Substitutions in an antibody Fv directed at a bacterial ferredoxin

The target was a bacterial ferredoxin, a small iron-sulfur electron carrier. Its site comprised a cysteine-rich loop, a second loop bearing glutamate and tyrosine, and the C-terminal helix. All structures and changes in binding were computed, not measured.

Target: MATHFVTLITPEGETRLECSEDLSILDTASAHGLALPAVCRGGACSACVAKQVAGEAPDQSEQSYLSDEEVEAGYVLLCVAYARGECSFETHKTAEYLEQLAAKEV

Starting Fv: VH: EVQLQQSGAELVKPGASVKLSCTSSGFTIILYTMQWVKQRPEEGLEWIGRIPTHIGEAKYDPKFQGKATITVDTSSNTAYLQLNSLTSEDTALYYCTRLNDTEEELYDYWGQGTLVTVSA VL: DIQMTQSPASLSASVGETVTITCRASGNISGSLSWFQQKQGKSPQLLVYSANTLADGVPSRFSGSGSGTQYSLKINSLQPEDFGTYYCQHLNSRATTFGGGTKLEIK

A model of the two together, with the target as the first chain:
Amino acid sequence: MATHFVTLITPEGETRLECSEDLSILDTASAHGLALPAVCRGGACSACVAKQVAGEAPDQSEQSYLSDEEVEAGYVLLCVAYARGECSFETHKTAEYLEQLAAKEV
Amino acid sequence: EVQLQQSGAELVKPGASVKLSCTSSGFTIILYTMQWVKQRPEEGLEWIGRIPTHIGEAKYDPKFQGKATITVDTSSNTAYLQLNSLTSEDTALYYCTRLNDTEEELYDYWGQGTLVTVSA
Amino acid sequence: DIQMTQSPASLSASVGETVTITCRASGNISGSLSWFQQKQGKSPQLLVYSANTLADGVPSRFSGSGSGTQYSLKINSLQPEDFGTYYCQHLNSRATTFGGGTKLEIK
Repeated sequence: MATHFVTLITPEGETRLECSEDLSILDTASAHGLALPAVCRGGACSACVAKQVAGEAPDQSEQSYLSDEEVEAGYVLLCVAYARGECSFETHKTAEYLEQLAAKEV
Repeated sequence: EVQLQQSGAELVKPGASVKLSCTSSGFTIILYTMQWVKQRPEEGLEWIGRIPTHIGEAKYDPKFQGKATITVDTSSNTAYLQLNSLTSEDTALYYCTRLNDTEEELYDYWGQGTLVTVSA
Repeated sequence: DIQMTQSPASLSASVGETVTITCRASGNISGSLSWFQQKQGKSPQLLVYSANTLADGVPSRFSGSGSGTQYSLKINSLQPEDFGTYYCQHLNSRATTFGGGTKLEIK
């Protein structure tokens, strides 16, 4: 089973995890006792959104909420994101995400 | 406070179309995904489809492809469900609901339901 | 597509008892599961999301558990107001799927 190191930068600090390609980044964090925000867990809402700051883009083909432009800008739904190389994310980005979404509709 | 107010009951003939509305107050729908759910008398809940409102492109259960059309009007804070080619199988209560997406303000937001009755 | 099998279809219990309702998914759903309560003549109301997290205002006698393909809703110390029908719900990028429901009758 291929694994990759994933760094999660949370408000409480930085954590580095070894993530299997078969397990979402959110589920990997939970298995290591790191509670990250989530509601739907199905890629249909912004509760688990993070922003990628380094590394390989994850596979998030099962996300259905972020626009193509937002994915290109580095937004990631961690509940349906699977590591495909070493990568780093800032977590807890729901407020930032929704703020930028509201600003675009003005 | 937060409400989803649905349009009133509909009595329609077979073969007609109907358009149901769901207007939000207390939140702006552009930030959320809206869903529609069907419940026939004495039966369970059936998902019709959903629309992430800022994208504006709906997804449907295969059983409702061609039957249902979900749209939104963000300026009026309203989601719509149109049902085409009505038959007696479409007689049901139709709910709109908002997908919740924050842990800090997670409340259950369902409309009161709209009864559609299809009769000759 | 994921199918949800909910059991039992109906259940009778006395006030003060503990009951458990289950949902089985046809494939791994990774905790993307909610529980709803629907009282007669009312809209469904969310009880649990993310498999095990209580929604705001839900009494602590309700709890959700499970992982992978098997999930449960437990109601401790059943109260008269718990009468109604319970549904599990899964969602993914393509669809939302409800279980068939469990009608809970209080003796």

Numbering is sequential along each chain. HC and LC mark the binder's heavy and light chains, and unprefixed residues belong to the target. Each variant was made from, and compared with, the baseline, meaning the best design up to that point.

Following HC p.Leu31Tyr, HC p.Leu99Tyr and LC p.Ser50Gly, the binder was predicted to bind much more weakly. The tyrosines reproduced the leucines' contacts, HC Tyr31 with Tyr65, Leu98, Leu101 and Ala102, and HC Tyr99 with Ala44. LC Gly50, lacking a hydroxyl, lost the hydrogen bonds to the Ala38 and Val39 backbone, and HC Asp101 lost its bond to Ser46. These losses may have mattered, but no single substitution could be blamed.

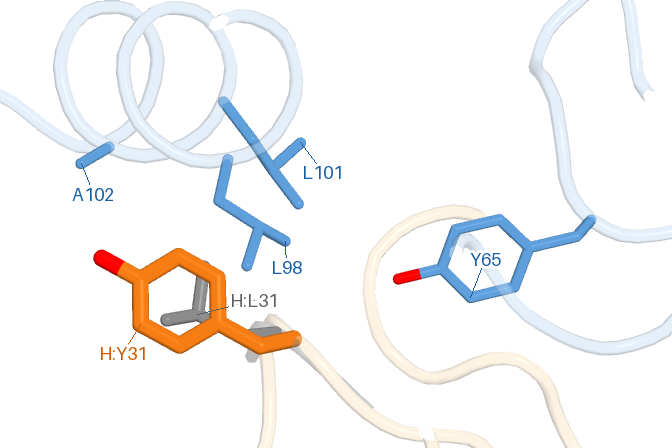
HC p.Leu31Tyr beside Tyr65, Leu98, Leu101 and Ala102, with the old side chain gray, the new one orange and target residues blue. The close-ups each come from a single predicted structure, whose polar contacts are dashed; the text follows the consensus of the predictions, so the two can differ.

Variant LC p.Leu91Asn behaved in the model as a severely compromised binder. The CDR-L3 leucine had packed against Cys40, whereas asparagine only grazed Cys40 and Gly42. A polar amide was probably a poor replacement for hydrophobic cover over this loop.

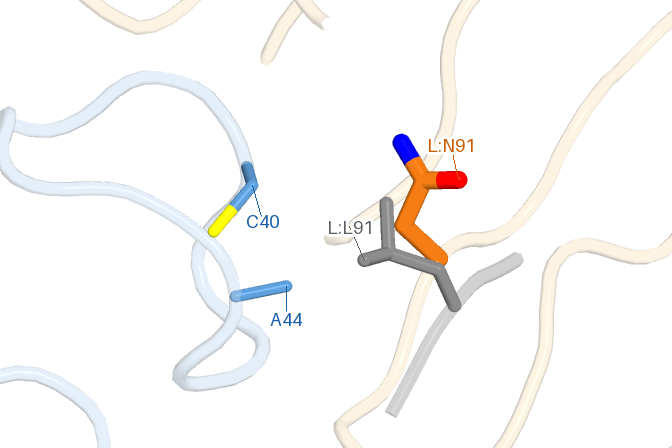
LC p.Leu91Asn with Cys40 and Ala44.

Within the binder, HC p.Asp101Asn greatly increased predicted affinity. The CDR-H3 aspartate had rested on Cys45 and hydrogen-bonded to Ser46. Asparagine bonded through its backbone to Ser46 and to the Ala47 backbone, while LC Leu91 gained packing on Ala44 and LC Ser50 lost its Ala38 bond. Removing a negative charge, which is costly to bury, may have let CDR-H3 settle against the loop. This variant became the baseline.

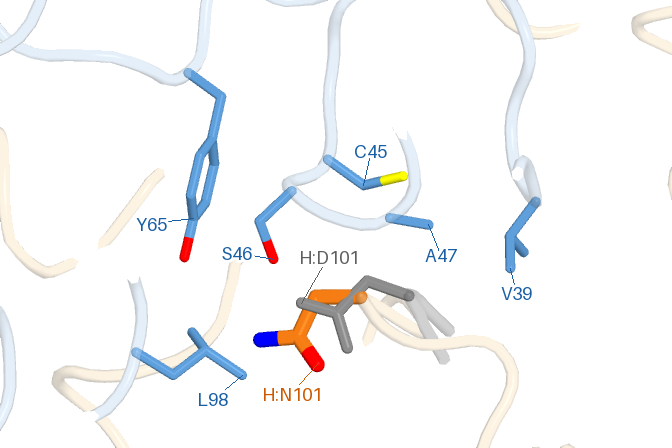
HC p.Asp101Asn with Cys45, Ser46, Ala47 and Tyr65.

Under HC p.Pro52Leu, the modelled interaction was disfavoured. Leucine packed on Tyr65, which the CDR-H2 proline had hardly reached, but hydrogen bonds disappeared between HC Leu31 and Tyr65, HC His54 and Tyr97, and LC Ser93 and Glu62. The proline may have held a loop shape that supported the surrounding contacts.

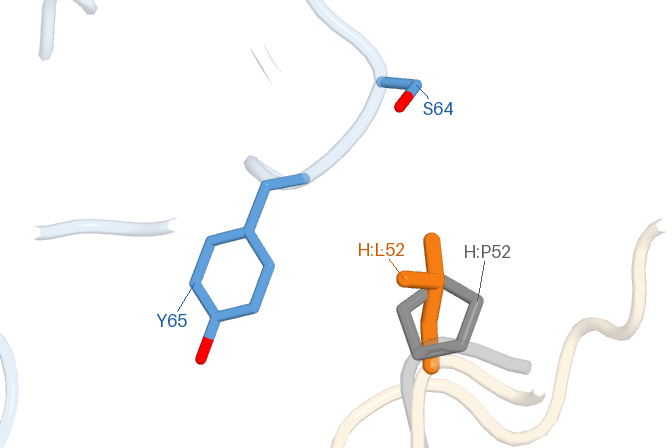
HC p.Pro52Leu with Ser64 and Tyr65.

When HC p.Ile30Leu, LC p.Tyr49Arg and LC p.Ser93His were introduced into the baseline, predicted binding improved. HC Leu30 still packed on Glu105, and framework residue LC Arg49 on Val39. LC His93 kept the backbone bond to Gly42 and the packing on Glu62, but not serine's hydrogen bond to that glutamate, and the salt bridge from LC Arg94 to Glu62 also went. Meanwhile, HC Asn101 gained hydrogen bonds to Ser46 and Tyr65, which may have outweighed the losses. Credit could not be divided among the substitutions, and all three were carried into the new baseline.

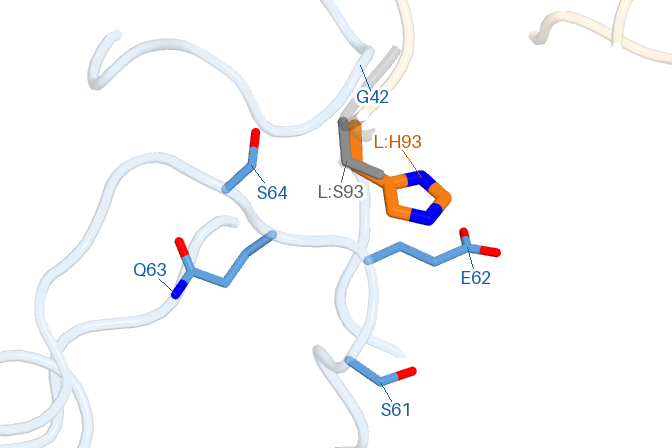
LC p.Ser93His with Gly42, Ser61, Glu62 and Ser64.

With LC p.Ser30Lys, the binder was expected to bind about as tightly. The CDR-L1 backbone bond to Arg41 gave way to a hydrogen bond from the lysine to Tyr82. The exchange appeared even, and the baseline was kept.

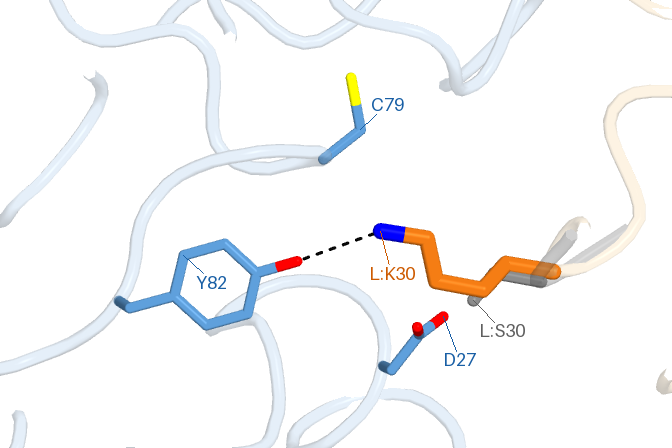
LC p.Ser30Lys with Asp27, Cys79 and Tyr82.

Following HC p.Asn101Phe, computed binding was far weaker. Phenylalanine packed on Cys45 and kept the backbone bond to Ala47, but the hydrogen bonds to Ser46 and Tyr65 were gone, as was that from LC Ser30 to Arg41. Being uncharged was evidently not enough here: the position seemed to need a compact side chain able to hydrogen-bond.

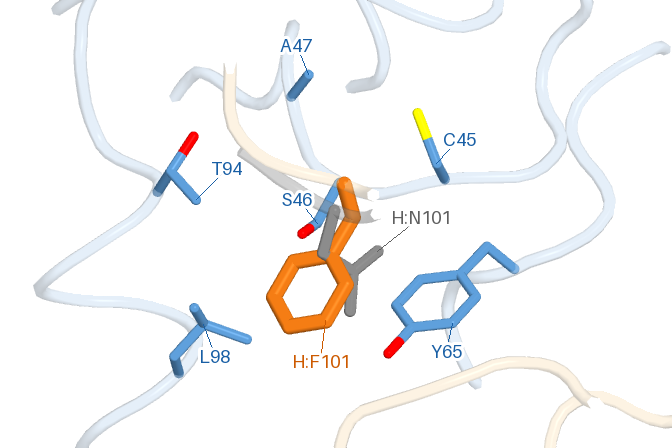
HC p.Asn101Phe with Cys45, Ser46, Ala47 and Tyr65.

Variant HC p.Asn100Arg was predicted to be a compromised binder. The CDR-H3 asparagine had only brushed Val39 and Cys45. Arginine packed on Val39, but LC Arg49 no longer did, suggesting that two long, positive side chains competed for one small hydrophobic patch.

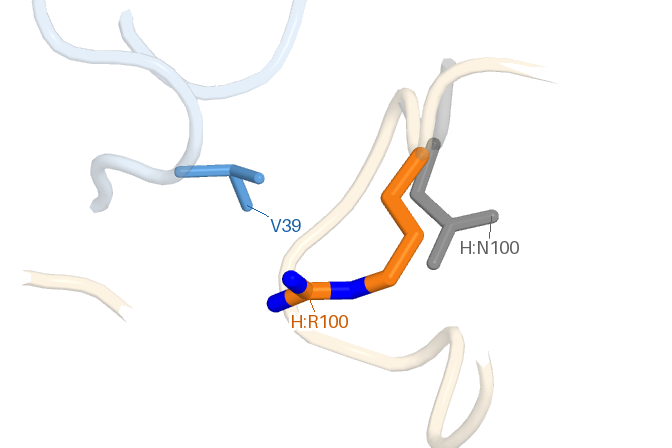
HC p.Asn100Arg with Val39.

Within the binder, HC p.Glu103Pro left predicted affinity essentially unaltered. The CDR-H3 glutamate had packed on Pro37 and bonded to the Ala38 backbone. Proline gave up that bond but packed on both Pro37 and Ala47, perhaps in compensation. It was not retained.

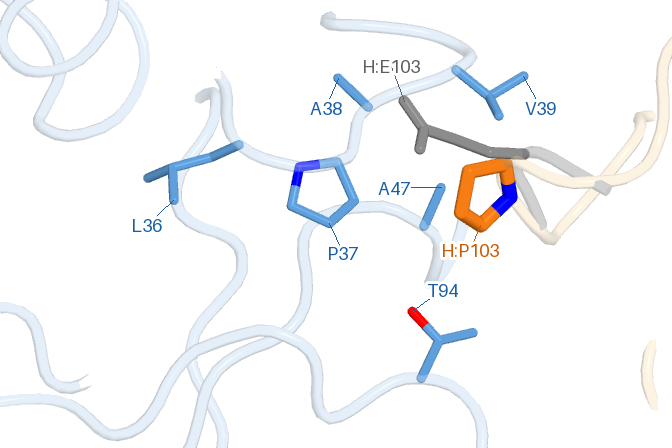
HC p.Glu103Pro with Pro37, Ala38 and Ala47.

Under HC p.Thr33Ser, HC p.Ile55Glu and LC p.Ser32Asp, the computed interaction was strongly disfavoured. HC Ser33, like the threonine, hardly engaged Ala44 or Tyr65. HC Glu55 kept isoleucine's packing on Ser67, adding contact with Leu66 and a bond to the Ser67 backbone. LC Asp32 stayed against Arg41 but lost serine's bond to the Cys40 backbone. Hydrogen bonds from HC Asn101, LC Ser30 and LC Ser50 to the same loop also dropped out. Adding two carboxylates against an acidic target may have been costly, though their effects were not separated.

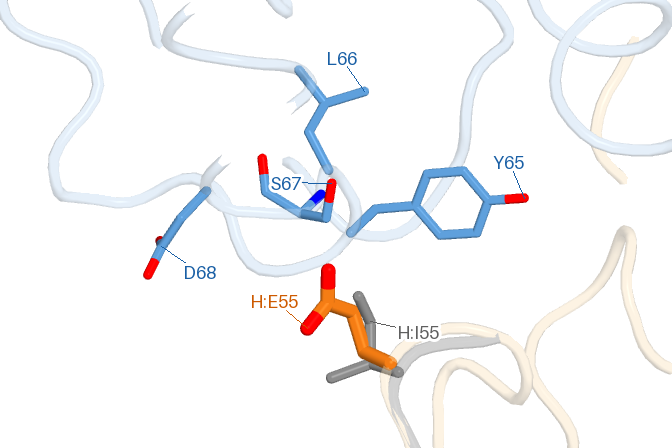
HC p.Ile55Glu with Tyr65, Leu66, Ser67 and Asp68.

When HC p.Ile29Leu, HC p.Asn101Asp and LC p.His93Ser were introduced together, predicted binding declined sharply. HC position 29 made no lasting target contact with either side chain. HC Asp101 only packed on Cys45, without asparagine's bonds to Ser46, Ala47 and Tyr65. LC Ser93 regained its Glu62 bond but lost the one to Gly42, and LC Ser30 and LC Ser32 lost theirs to Arg41 and Cys40. Given the earlier single substitution at HC position 101, the returning aspartate was the likeliest cause.

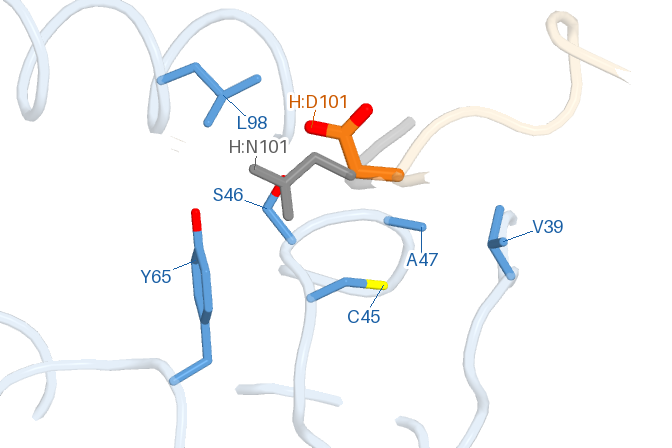
HC p.Asn101Asp with Cys45, Ser46, Ala47 and Tyr65.

With HC p.Arg50Trp, the binder was expected to bind less tightly. The CDR-H2 arginine had lain just at the reach of Ala44 and Ser64. Tryptophan packed on Ala44, while LC Leu91 lost its contact there, so the bulky ring may have displaced a better-fitting partner.

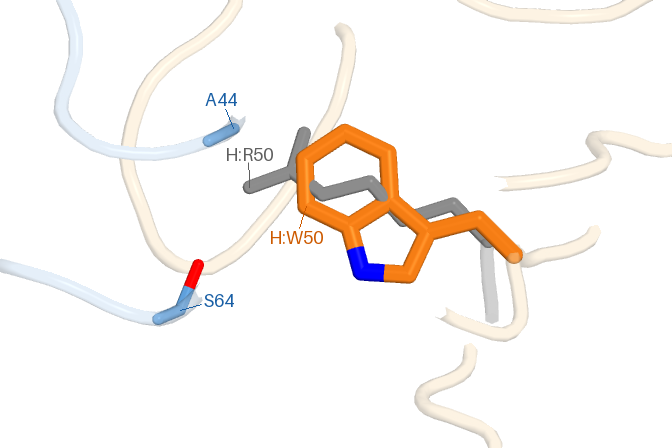
HC p.Arg50Trp with Ala44 and Ser64.

Following HC p.Glu103Arg, the binder was predicted to bind about as strongly as before. Arginine kept the packing on Pro37 but not the Ala38 bond. With glutamate, proline and arginine all comparable, neither charge nor that bond seemed important here. Glutamate stayed.

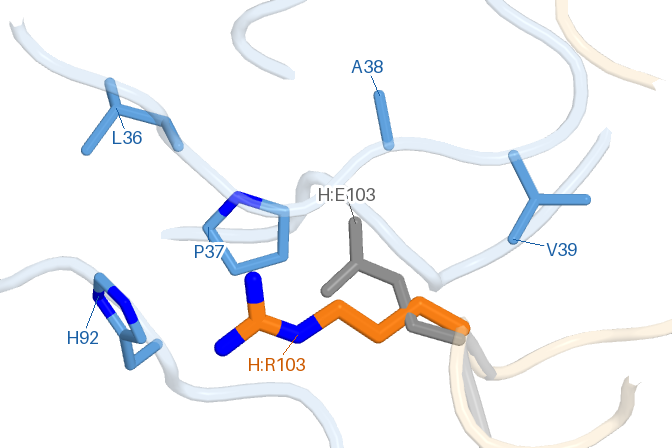
HC p.Glu103Arg with Leu36, Pro37, Ala38 and Val39.

Variant HC p.Lys59Leu behaved in the model as a binder equivalent to the baseline. The CDR-H2 lysine had only skimmed Ser64, and leucine made no consistent contact, as might be expected at the rim of an interface. Lysine was kept.

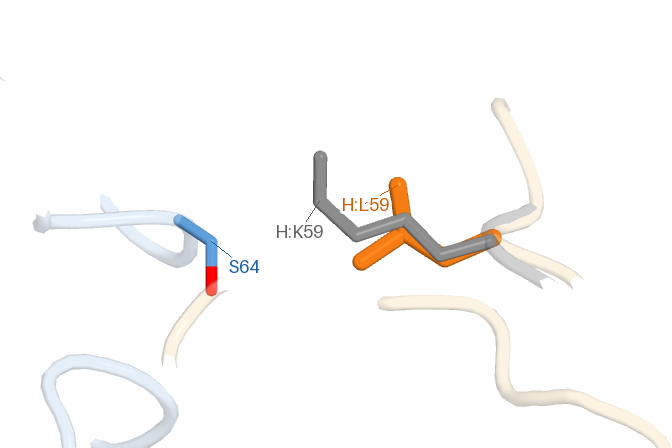
HC p.Lys59Leu with Ser64.

Within the binder, HC p.Leu31Phe, HC p.Thr102Ser and LC p.His93Ser together made little difference to predicted affinity. HC Phe31 kept leucine's contacts with Tyr65, Leu101 and Ala102 and added Leu98, while HC Ser102 remained as marginal as the threonine. LC Ser93 again exchanged the Gly42 bond for one to Glu62. HC Thr33 gained packing and a hydrogen bond at Ala44, but the bonds from HC Asn101 to Tyr65, LC Ser30 to Arg41 and LC Ser32 to Cys40 were lost. Gains and losses may have cancelled, and the baseline stood.

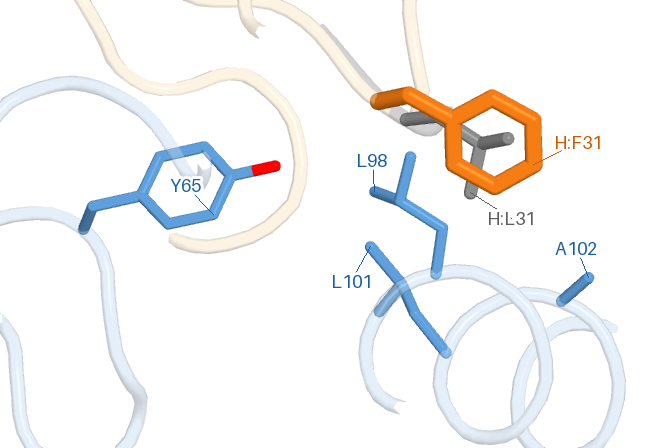
HC p.Leu31Phe with Tyr65, Leu98, Leu101 and Ala102.

The best design therefore carried HC p.Ile30Leu, HC p.Asp101Asn, LC p.Tyr49Arg and LC p.Ser93His. It was predicted to bind far better than the starting Fv, with a confidently modelled interface.

Final Fv: VH: EVQLQQSGAELVKPGASVKLSCTSSGFTILLYTMQWVKQRPEEGLEWIGRIPTHIGEAKYDPKFQGKATITVDTSSNTAYLQLNSLTSEDTALYYCTRLNNTEEELYDYWGQGTLVTVSA VL: DIQMTQSPASLSASVGETVTITCRASGNISGSLSWFQQKQGKSPQLLVRSANTLADGVPSRFSGSGSGTQYSLKINSLQPEDFGTYYCQHLNHRATTFGGGTKLEIK

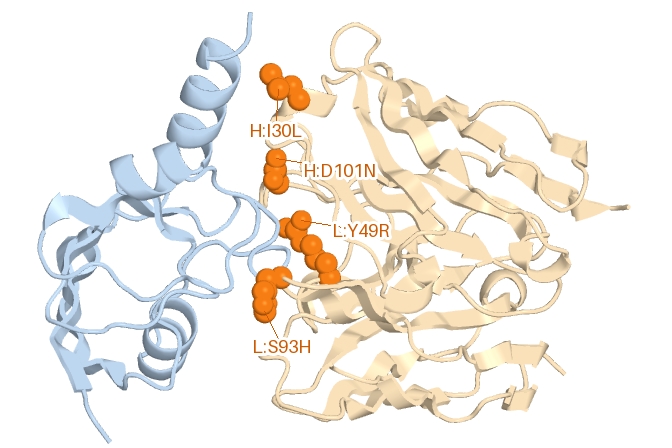
The final complex, with the target pale blue, the binder pale orange and side chains differing from the start shown as orange spheres.

Overall, the predictions favoured a close fit to the target loop from Val39 to Ala47. The clearest preferences were a small neutral amide at HC Asn101, bonding to Ser46, Ala47 and Tyr65, and a hydrophobic side chain at LC Leu91, covering Cys40 and Ala44. LC Ser32 and LC Ser50 supplied small hydrogen-bonding groups to the loop's backbone, although neither was changed alone. On the other side, the favoured design set hydrophobic HC Leu31 against the C-terminal helix and HC His54 against Tyr65, Tyr97 and Leu101, with HC Pro52 apparently supporting them. HC positions 59 and 103 and LC position 30 tolerated the changes tried. The predictions argued against an acid or an aromatic ring at HC position 101, a polar amide at LC position 91, and substitutions at HC positions 50, 52 and 100 that gained a contact at a neighbour's expense.